User: How can a nanobody grip a patch where acidic, basic and nonpolar side chains lie together, given that covering polar groups costs them their water? The target is a Streptomyces protein of peptidase inhibitor family I36.

Target sequence: MRKSLFATAVAAAATAAVLLPTGPAASSPARPSATCAIDHFCLYENANGTGRRGSYMKGTDDVKRQGLRAARSAWNRTNQYWCVWSQDEYRGTKVIVQPNEGLKNLGGAYRSALPASSIRC

Starting nanobody: EVQLVESGGGLVQTGDSLRLSCAASGSITDIYLMAWFRQAPGKQRELVARVSSDGSTKYADFAKVRFTISRDTAKQTVYLQMSSLRPEDTAVYYCAVIRDALRYWGQGTQVTVSS

The predicted pose of the binder on its target:
Amino acid sequence: MRKSLFATAVAAAATAAVLLPTGPAASSPARPSATCAIDHFCLYENANGTGRRGSYMKGTDDVKRQGLRAARSAWNRTNQYWCVWSQDEYRGTKVIVQPNEGLKNLGGAYRSALPASSIRC
Amino acid sequence: EVQLVESGGGLVQTGDSLRLSCAASGSITDIYLMAWFRQAPGKQRELVARVSSDGSTKYADFAKVRFTISRDTAKQTVYLQMSSLRPEDTAVYYCAVIRDALRYWGQGTQVTVSS
Repeated sequence: MRKSLFATAVAAAATAAVLLPTGPAASSPARPSATCAIDHFCLYENANGTGRRGSYMKGTDDVKRQGLRAARSAWNRTNQYWCVWSQDEYRGTKVIVQPNEGLKNLGGAYRSALPASSIRC
Repeated sequence: EVQLVESGGGLVQTGDSLRLSCAASGSITDIYLMAWFRQAPGKQRELVARVSSDGSTKYADFAKVRFTISRDTAKQTVYLQMSSLRPEDTAVYYCAVIRDALRYWGQGTQVTVSS
């Protein structure tokens, strides 16, 4: 059965598809660049988890450290809330990403991020 | 919440040194970073330096050589040692702290450098 369900991507992203039968795989093609290691918070330069990726456990004062001009989507594979700011050094407007929230578009261009214990930032 | 009190500002001459201090009180466990910002008249507030809980630091380009940030974890106090001061360093200097992803500001201390 459903075995190699997949090793890698544990495609948790395709939970509904990954763990259910229907023919061999999810019916829609998976996006090839959306990856994020367990217990990491990932930021992507483009929407929908595409483009250059930054991967963080303790946060970043500037996504440019991983070559992103800005982050436009995120995948939170941590048990913490994460706050993401539109400017470097945790300044500007912000968006909150909930613990273990799946891939999400941030609705703008973001530059820094920190974990938080609650929705307050 | 966190309260911040800056001290050590004043009027000095070009070439002088000055040490700013900022003491944090209130809910001060788990401070993620402490920082100094400055704001000159008519300009936006800008980072001078910050120090994180792991001891790592970051400086603005204008501060890299002449300024040193440090912290005393026991007192939860951050310092800014400023050397070789110039008239363009004239500004209100603000202490800032991040705790649990929230930023707190002090009221600021004026530094004026005369030629």

Advisor: It has to replace that water with suitable partners while fitting the nonpolar surface. The structures and binding outcomes discussed here are computed, not measured. Numbering runs sequentially along each chain, without an antibody scheme, and each round mutates the nanobody's incumbent, the best design so far.

User: Take D100E in CDR3. The aspartate hydrogen-bonds to target S117, including its backbone. What happens?

Advisor: The mutation is expected to reduce affinity sharply, so the starting design stays. No reliable binding pose emerges. Glutamate keeps the charge, but its extra methylene may push the carboxylate out of position.

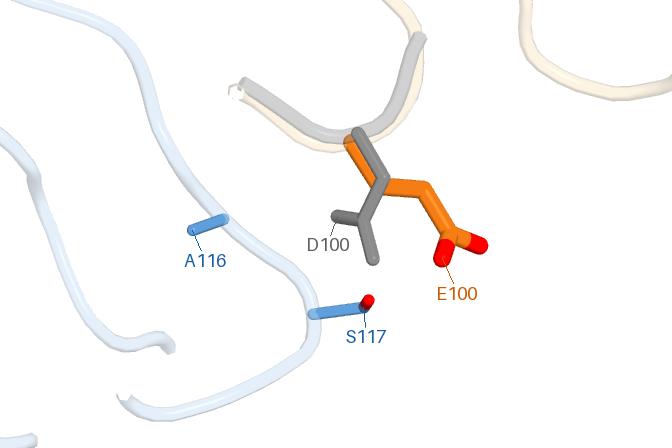
D100E beside target A116 and S117, with the old side chain gray, the new one orange and target residues blue. Here and below, any dashes link polar atoms that lie close in one sampled model; the text counts only contacts that most of the models share.

User: What about S52L in CDR2, where serine has no steady contact with the target?

Advisor: This is expected to enhance affinity, and it becomes the incumbent. Leucine makes no steady contact either, so the contacts do not explain the gain.

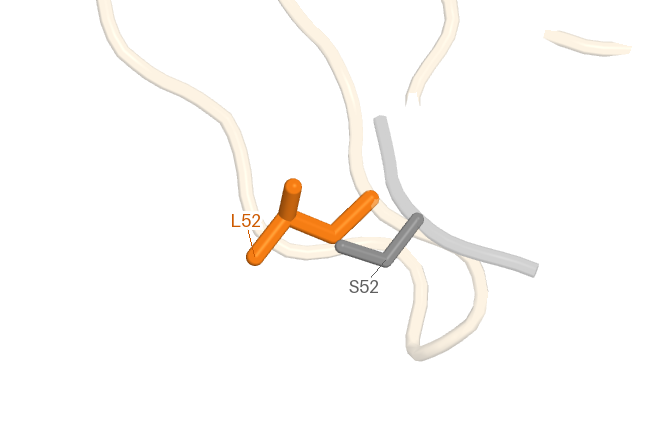
S52L, with no target residue close enough to draw.

User: In the incumbent, CDR1's Y32 lies against target Y90 and L114 and hydrogen-bonds to Y90. How does Y32F fare?

Advisor: It is expected to enhance affinity and is carried forward alongside S52L. Phenylalanine gives up the hydrogen bond but still rests on Y90 and L114. The ring seems to be what matters, and the hydroxyl may not repay the cost of shedding water.

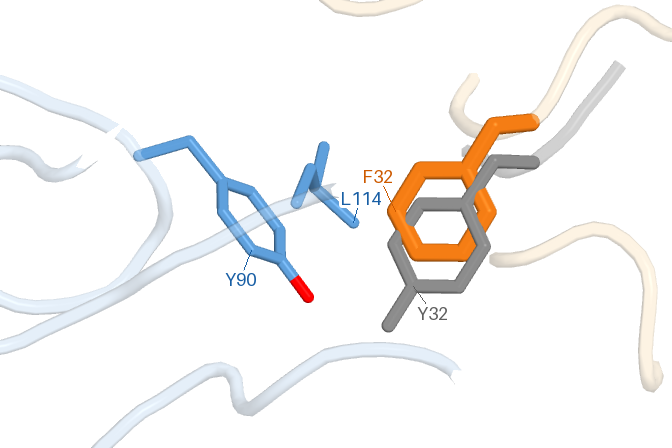
Y32F with target Y90 and L114.

User: And S53D, at a CDR2 serine with no lasting target contact?

Advisor: Predicted affinity is essentially unchanged, and the mutation is not kept. Aspartate also finds no partner, which probably leaves its charge with little to do.

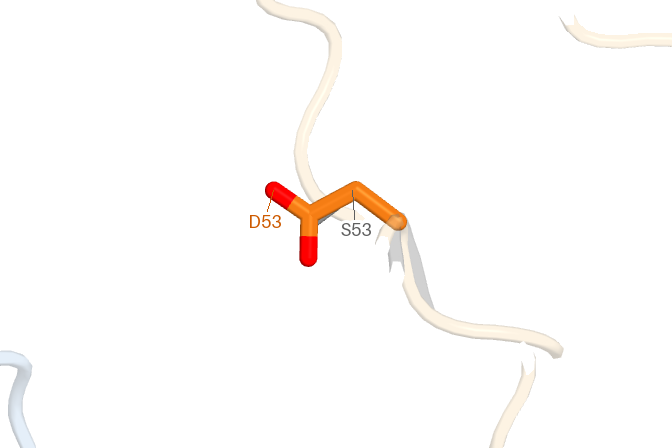
S53D, with no target residue near enough to show.

User: R50 in CDR2 forms salt bridges with target D61 and E89. What does R50S do?

Advisor: A large reduction in affinity is expected. Serine makes no steady target contact. The nanobody's K58 trades target D88 for D61 and comes near the like-charged target R65, while its L33 loses contact with target Y90. The arginine apparently both pairs with the acids and holds its neighbors in register.

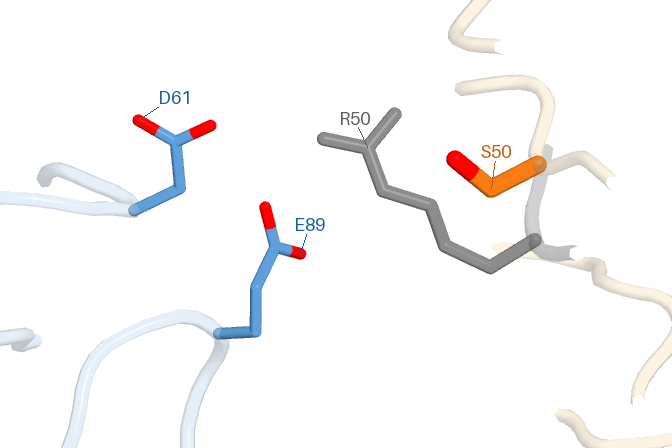
R50S with target D61 and E89.

User: Next is R103V in CDR3. The arginine hydrogen-bonds to the backbone of target E89 and Y90.

Advisor: Valine is expected to reduce affinity greatly, and the complex has no dependable pose. A short hydrocarbon side chain cannot donate hydrogen bonds to backbone carbonyls, which is the likely problem.

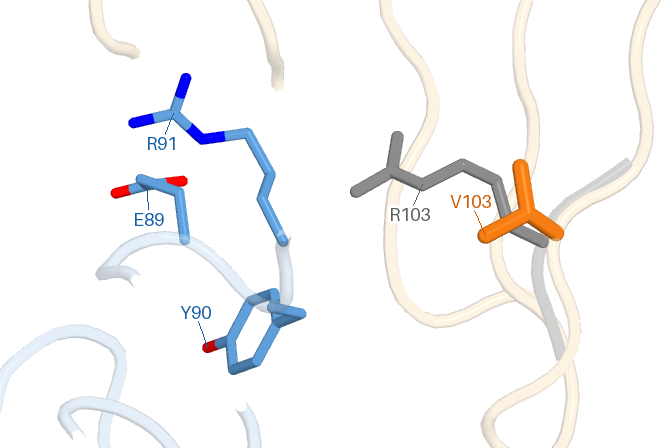
R103V laid onto the incumbent's pose, with target E89, Y90 and R91.

User: In the incumbent, D100 both hydrogen-bonds to target S117 and sits against it. What about D100Q?

Advisor: Expect a steep reduction in affinity. Glutamine still touches S117 but makes no hydrogen bond to it, and a salt bridge between the nanobody's framework E1 and target R120 disappears. Extra length and lost charge could both contribute.

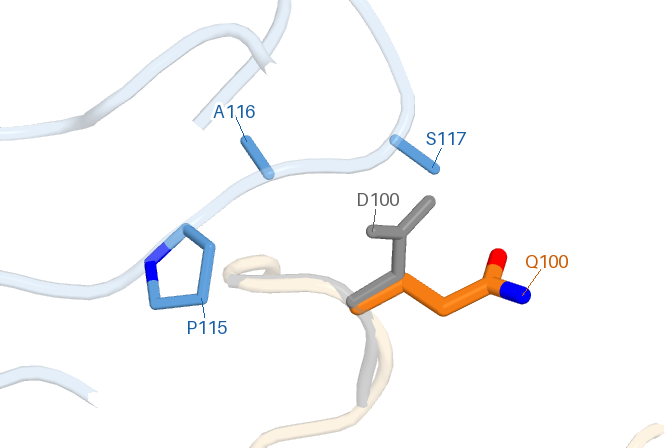
D100Q with target P115, A116 and S117.

User: Suppose R50Y puts an aromatic ring in place of the arginine paired with target D61 and E89.

Advisor: That is expected to reduce affinity markedly. No trustworthy pose is found. Tyrosine has size and a hydrogen-bond donor, but presumably these cannot replace a positive charge.

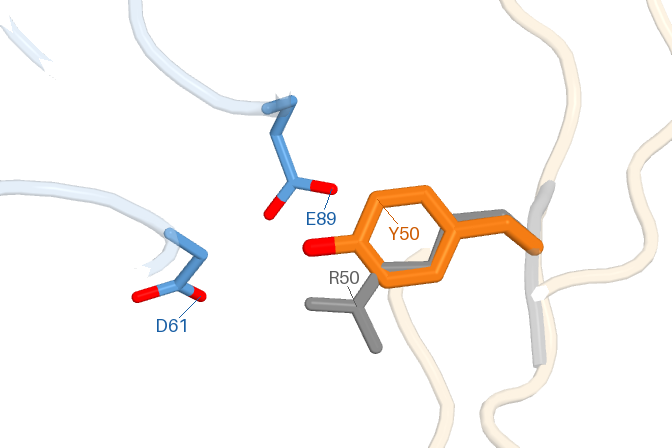
R50Y overlaid on the incumbent's pose, with target D61 and E89.

User: K58 in CDR2 forms salt bridges with target D88 and E89 and leans on E89. How does K58N compare?

Advisor: The expected reduction in affinity is large. Asparagine has no steady target contact, and the nanobody's A101 loses touch with target A116. A short, neutral amide probably lacks both the reach and the attraction these acids require.

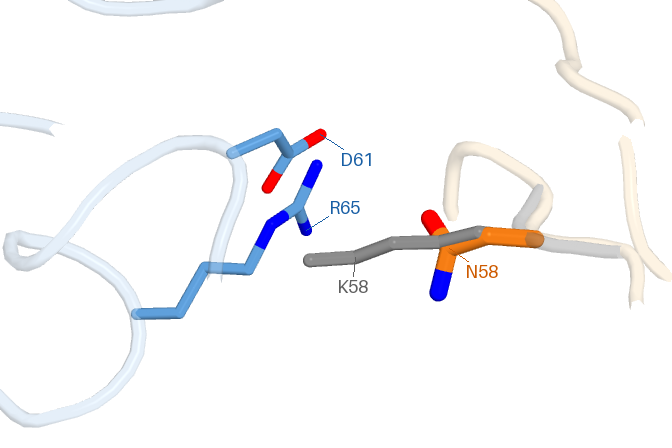
K58N, with the incumbent laid onto the new pose and target D61 and R65 drawn.

User: And K58Y, replacing that same partner of target D88 and E89?

Advisor: Tyrosine is also expected to reduce affinity heavily, with no convincing pose. It is longer than asparagine, which suggests that reach without charge is insufficient.

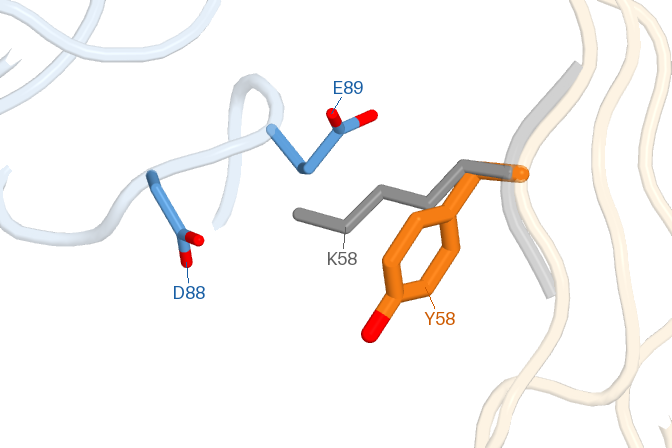
K58Y placed on the incumbent's pose, with target D88 and E89.

User: L33 in CDR1 rests against target Y90. What comes of L33K?

Advisor: It is expected to reduce affinity substantially. Lysine keeps the Y90 contact and gains a salt bridge with target E89, but the nanobody's E1 parts from target R120 and its A101 from target C83. Since the nanobody's R50 and K58 already pair with E89, another cation may add little while disturbing the fit.

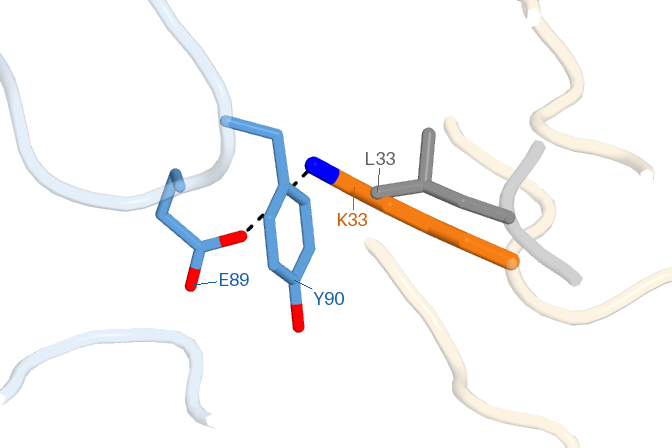
L33K with target E89 and Y90.

User: D100N keeps the shape of the aspartate that hydrogen-bonds to target S117. What is the prediction?

Advisor: Affinity is expected to fall a long way. Asparagine still touches and hydrogen-bonds to S117, but the bond to its backbone goes, as does the bridge from nanobody E1 to target R120. With glutamate's result, this suggests that charge and length both matter.

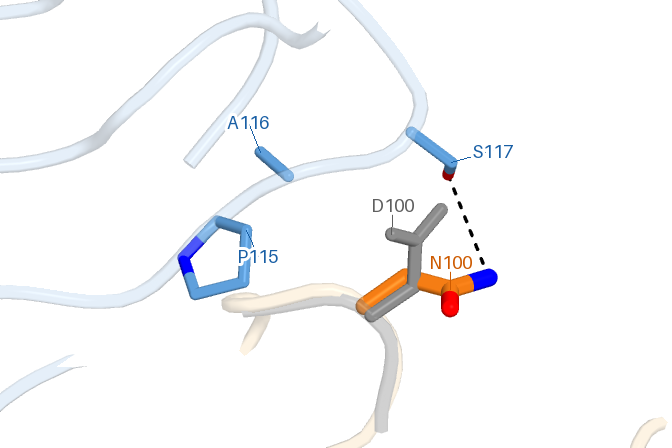
D100N with target P115, A116 and S117.

User: How about K58E, reversing the charge that pairs with target D88 and E89?

Advisor: The reversal is expected to reduce affinity severely. No pose is predicted with confidence, plausibly because a carboxylate would be repelled by those acids.

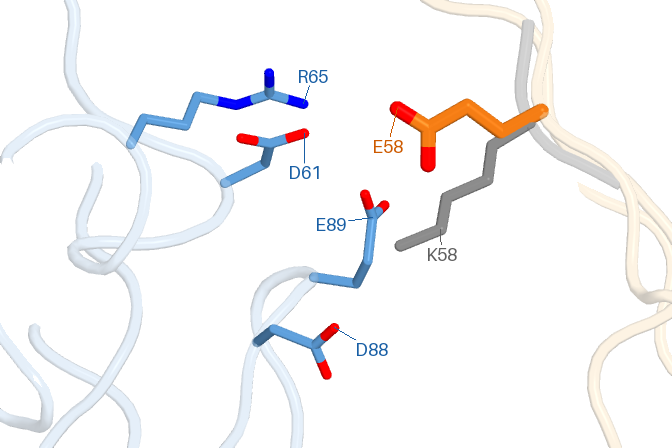
K58E superimposed on the incumbent's pose, with target D61, R65, D88 and E89.

User: What if D100L swaps the hydrogen-bonding partner of target S117 for a nonpolar one?

Advisor: A major reduction in affinity is expected. Leucine lies against S117 without hydrogen-bonding, and nanobody E1 again loses target R120. Contact alone seems unable to compensate for unsatisfied polar groups.

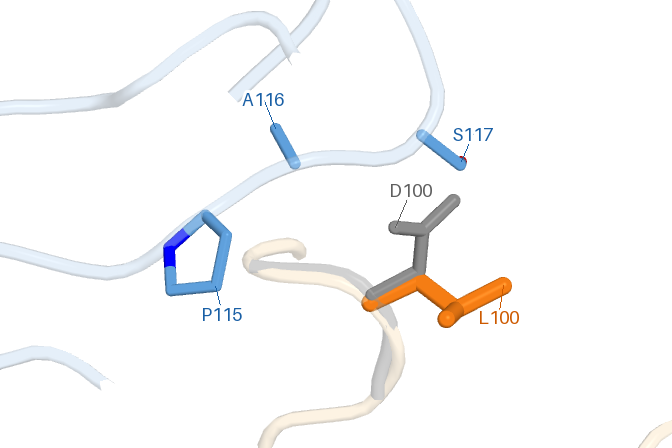
D100L with target P115, A116 and S117.

User: L102 in CDR3 nestles against target R120 and C121. How does L102D do?

Advisor: It is expected to reduce affinity considerably. Aspartate touches R120 without forming a salt bridge and loses C121. This spot appears to reward nonpolar contact, despite the nearby positive charge.

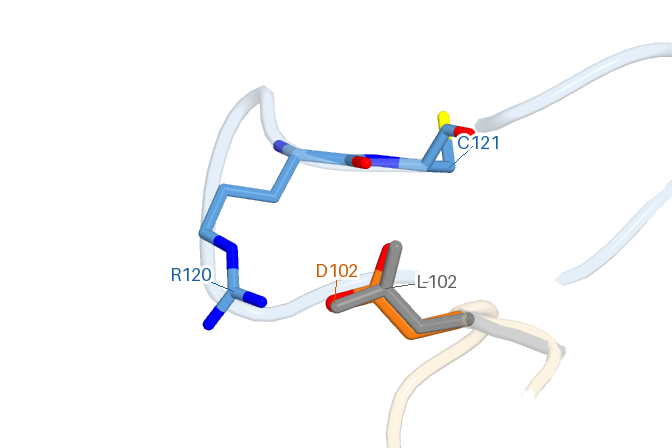
L102D with target R120 and C121.

User: Consider R50M, a long, flexible replacement for the arginine bridging target D61 and E89.

Advisor: Methionine is expected to reduce affinity sharply and yields no reliable pose. As with serine and tyrosine, the missing positive charge is the simplest explanation.

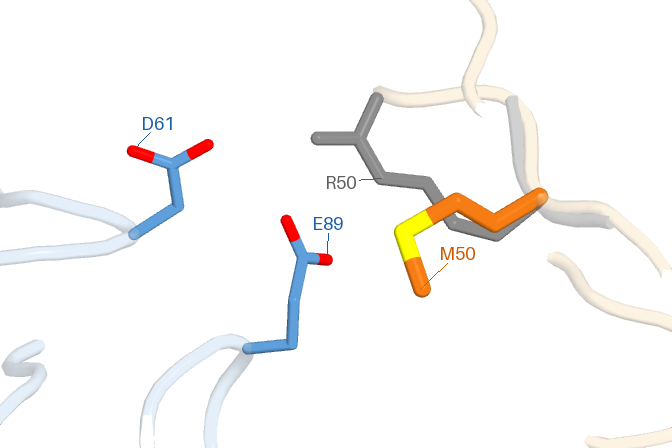
R50M laid onto the incumbent's pose, with target D61 and E89.

User: What does L33P do to the leucine's contact with target Y90?

Advisor: A large loss of affinity is expected, and the pose becomes uncertain. Proline has less reach and restricts the backbone, so it may distort CDR1. Together with lysine's result, this points to a need for leucine's nonpolar shape.

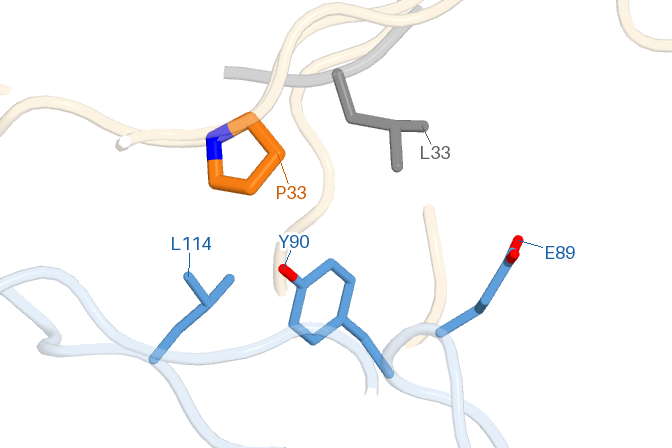
L33P with target E89, Y90 and L114.

User: And R103L, where arginine hydrogen-bonds to the backbone of target E89 and Y90?

Advisor: Leucine is expected to reduce affinity greatly, leaving no credible pose. It is larger than valine but equally unable to donate hydrogen bonds, which probably accounts for both results.

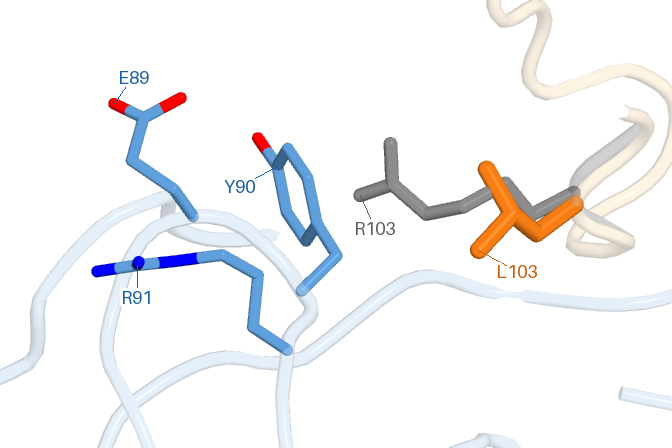
R103L overlaid on the incumbent's pose, with target E89, Y90 and R91.

User: D100T offers a hydroxyl in place of the carboxylate bonded to target S117. What follows?

Advisor: This is expected to reduce affinity steeply, and no dependable pose appears. Threonine is neutral and branches close to the backbone, so it likely cannot reproduce aspartate's hydrogen-bond geometry.

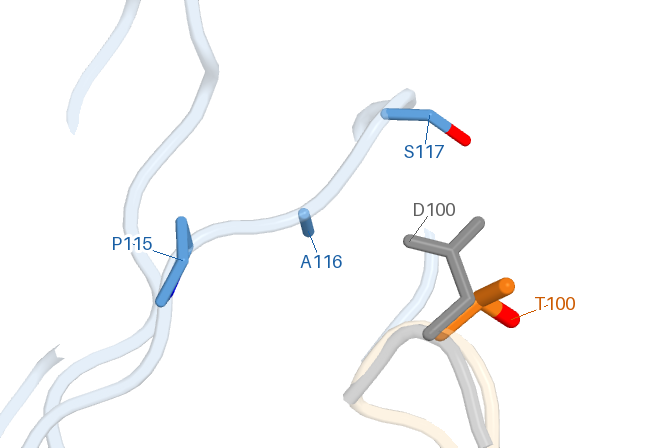
D100T placed on the incumbent's pose, with target P115, A116 and S117.

User: Which design comes out best overall?

Advisor: The one carrying S52L and Y32F. It is expected to enhance affinity greatly over the start, and its interface is predicted with confidence.

Final nanobody: EVQLVESGGGLVQTGDSLRLSCAASGSITDIFLMAWFRQAPGKQRELVARVLSDGSTKYADFAKVRFTISRDTAKQTVYLQMSSLRPEDTAVYYCAVIRDALRYWGQGTQVTVSS

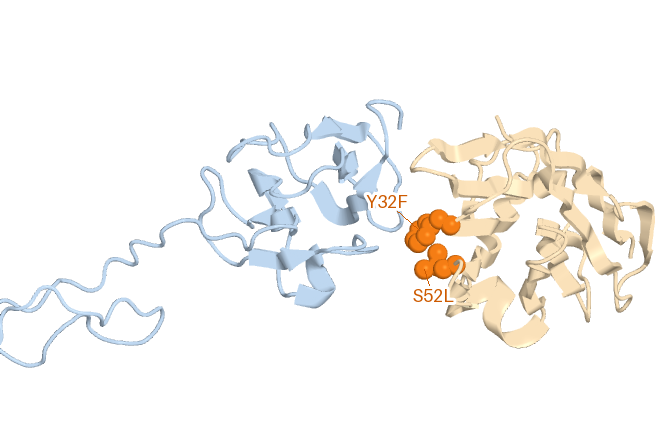
The final complex, with the target pale blue, the nanobody pale orange and the side chains that differ from the start as orange spheres.

User: So what does this target want from a binder?

Advisor: The predictions favor positive side chains facing its acidic loops: nanobody R50 for target D61 and E89, and K58 for target D88 and E89. In CDR3, they favor R103 donating hydrogen bonds to the backbone of target E89 and Y90, and specifically aspartate at position 100, facing target S117.

Nonpolar contacts complete the predicted interface. Nanobody F32, L33 and I98 gather on target Y90, with F32 also reaching target L114, while L102 covers target R120 and C121. Nanobody A101 touches target C83 and A116, and E1 pairs with target R120, though positions 1, 98 and 101 are untested. Leucine is favored at 52 for reasons the contacts leave open.

The predictions argue against neutralizing 50 or 58, reversing the charge at 58, making 103 nonpolar, or replacing D100 even with a close relative. They also disfavor lysine or proline at 33 and aspartate at 102, so a nearby opposite charge is not reason enough to give up a well-fitted leucine.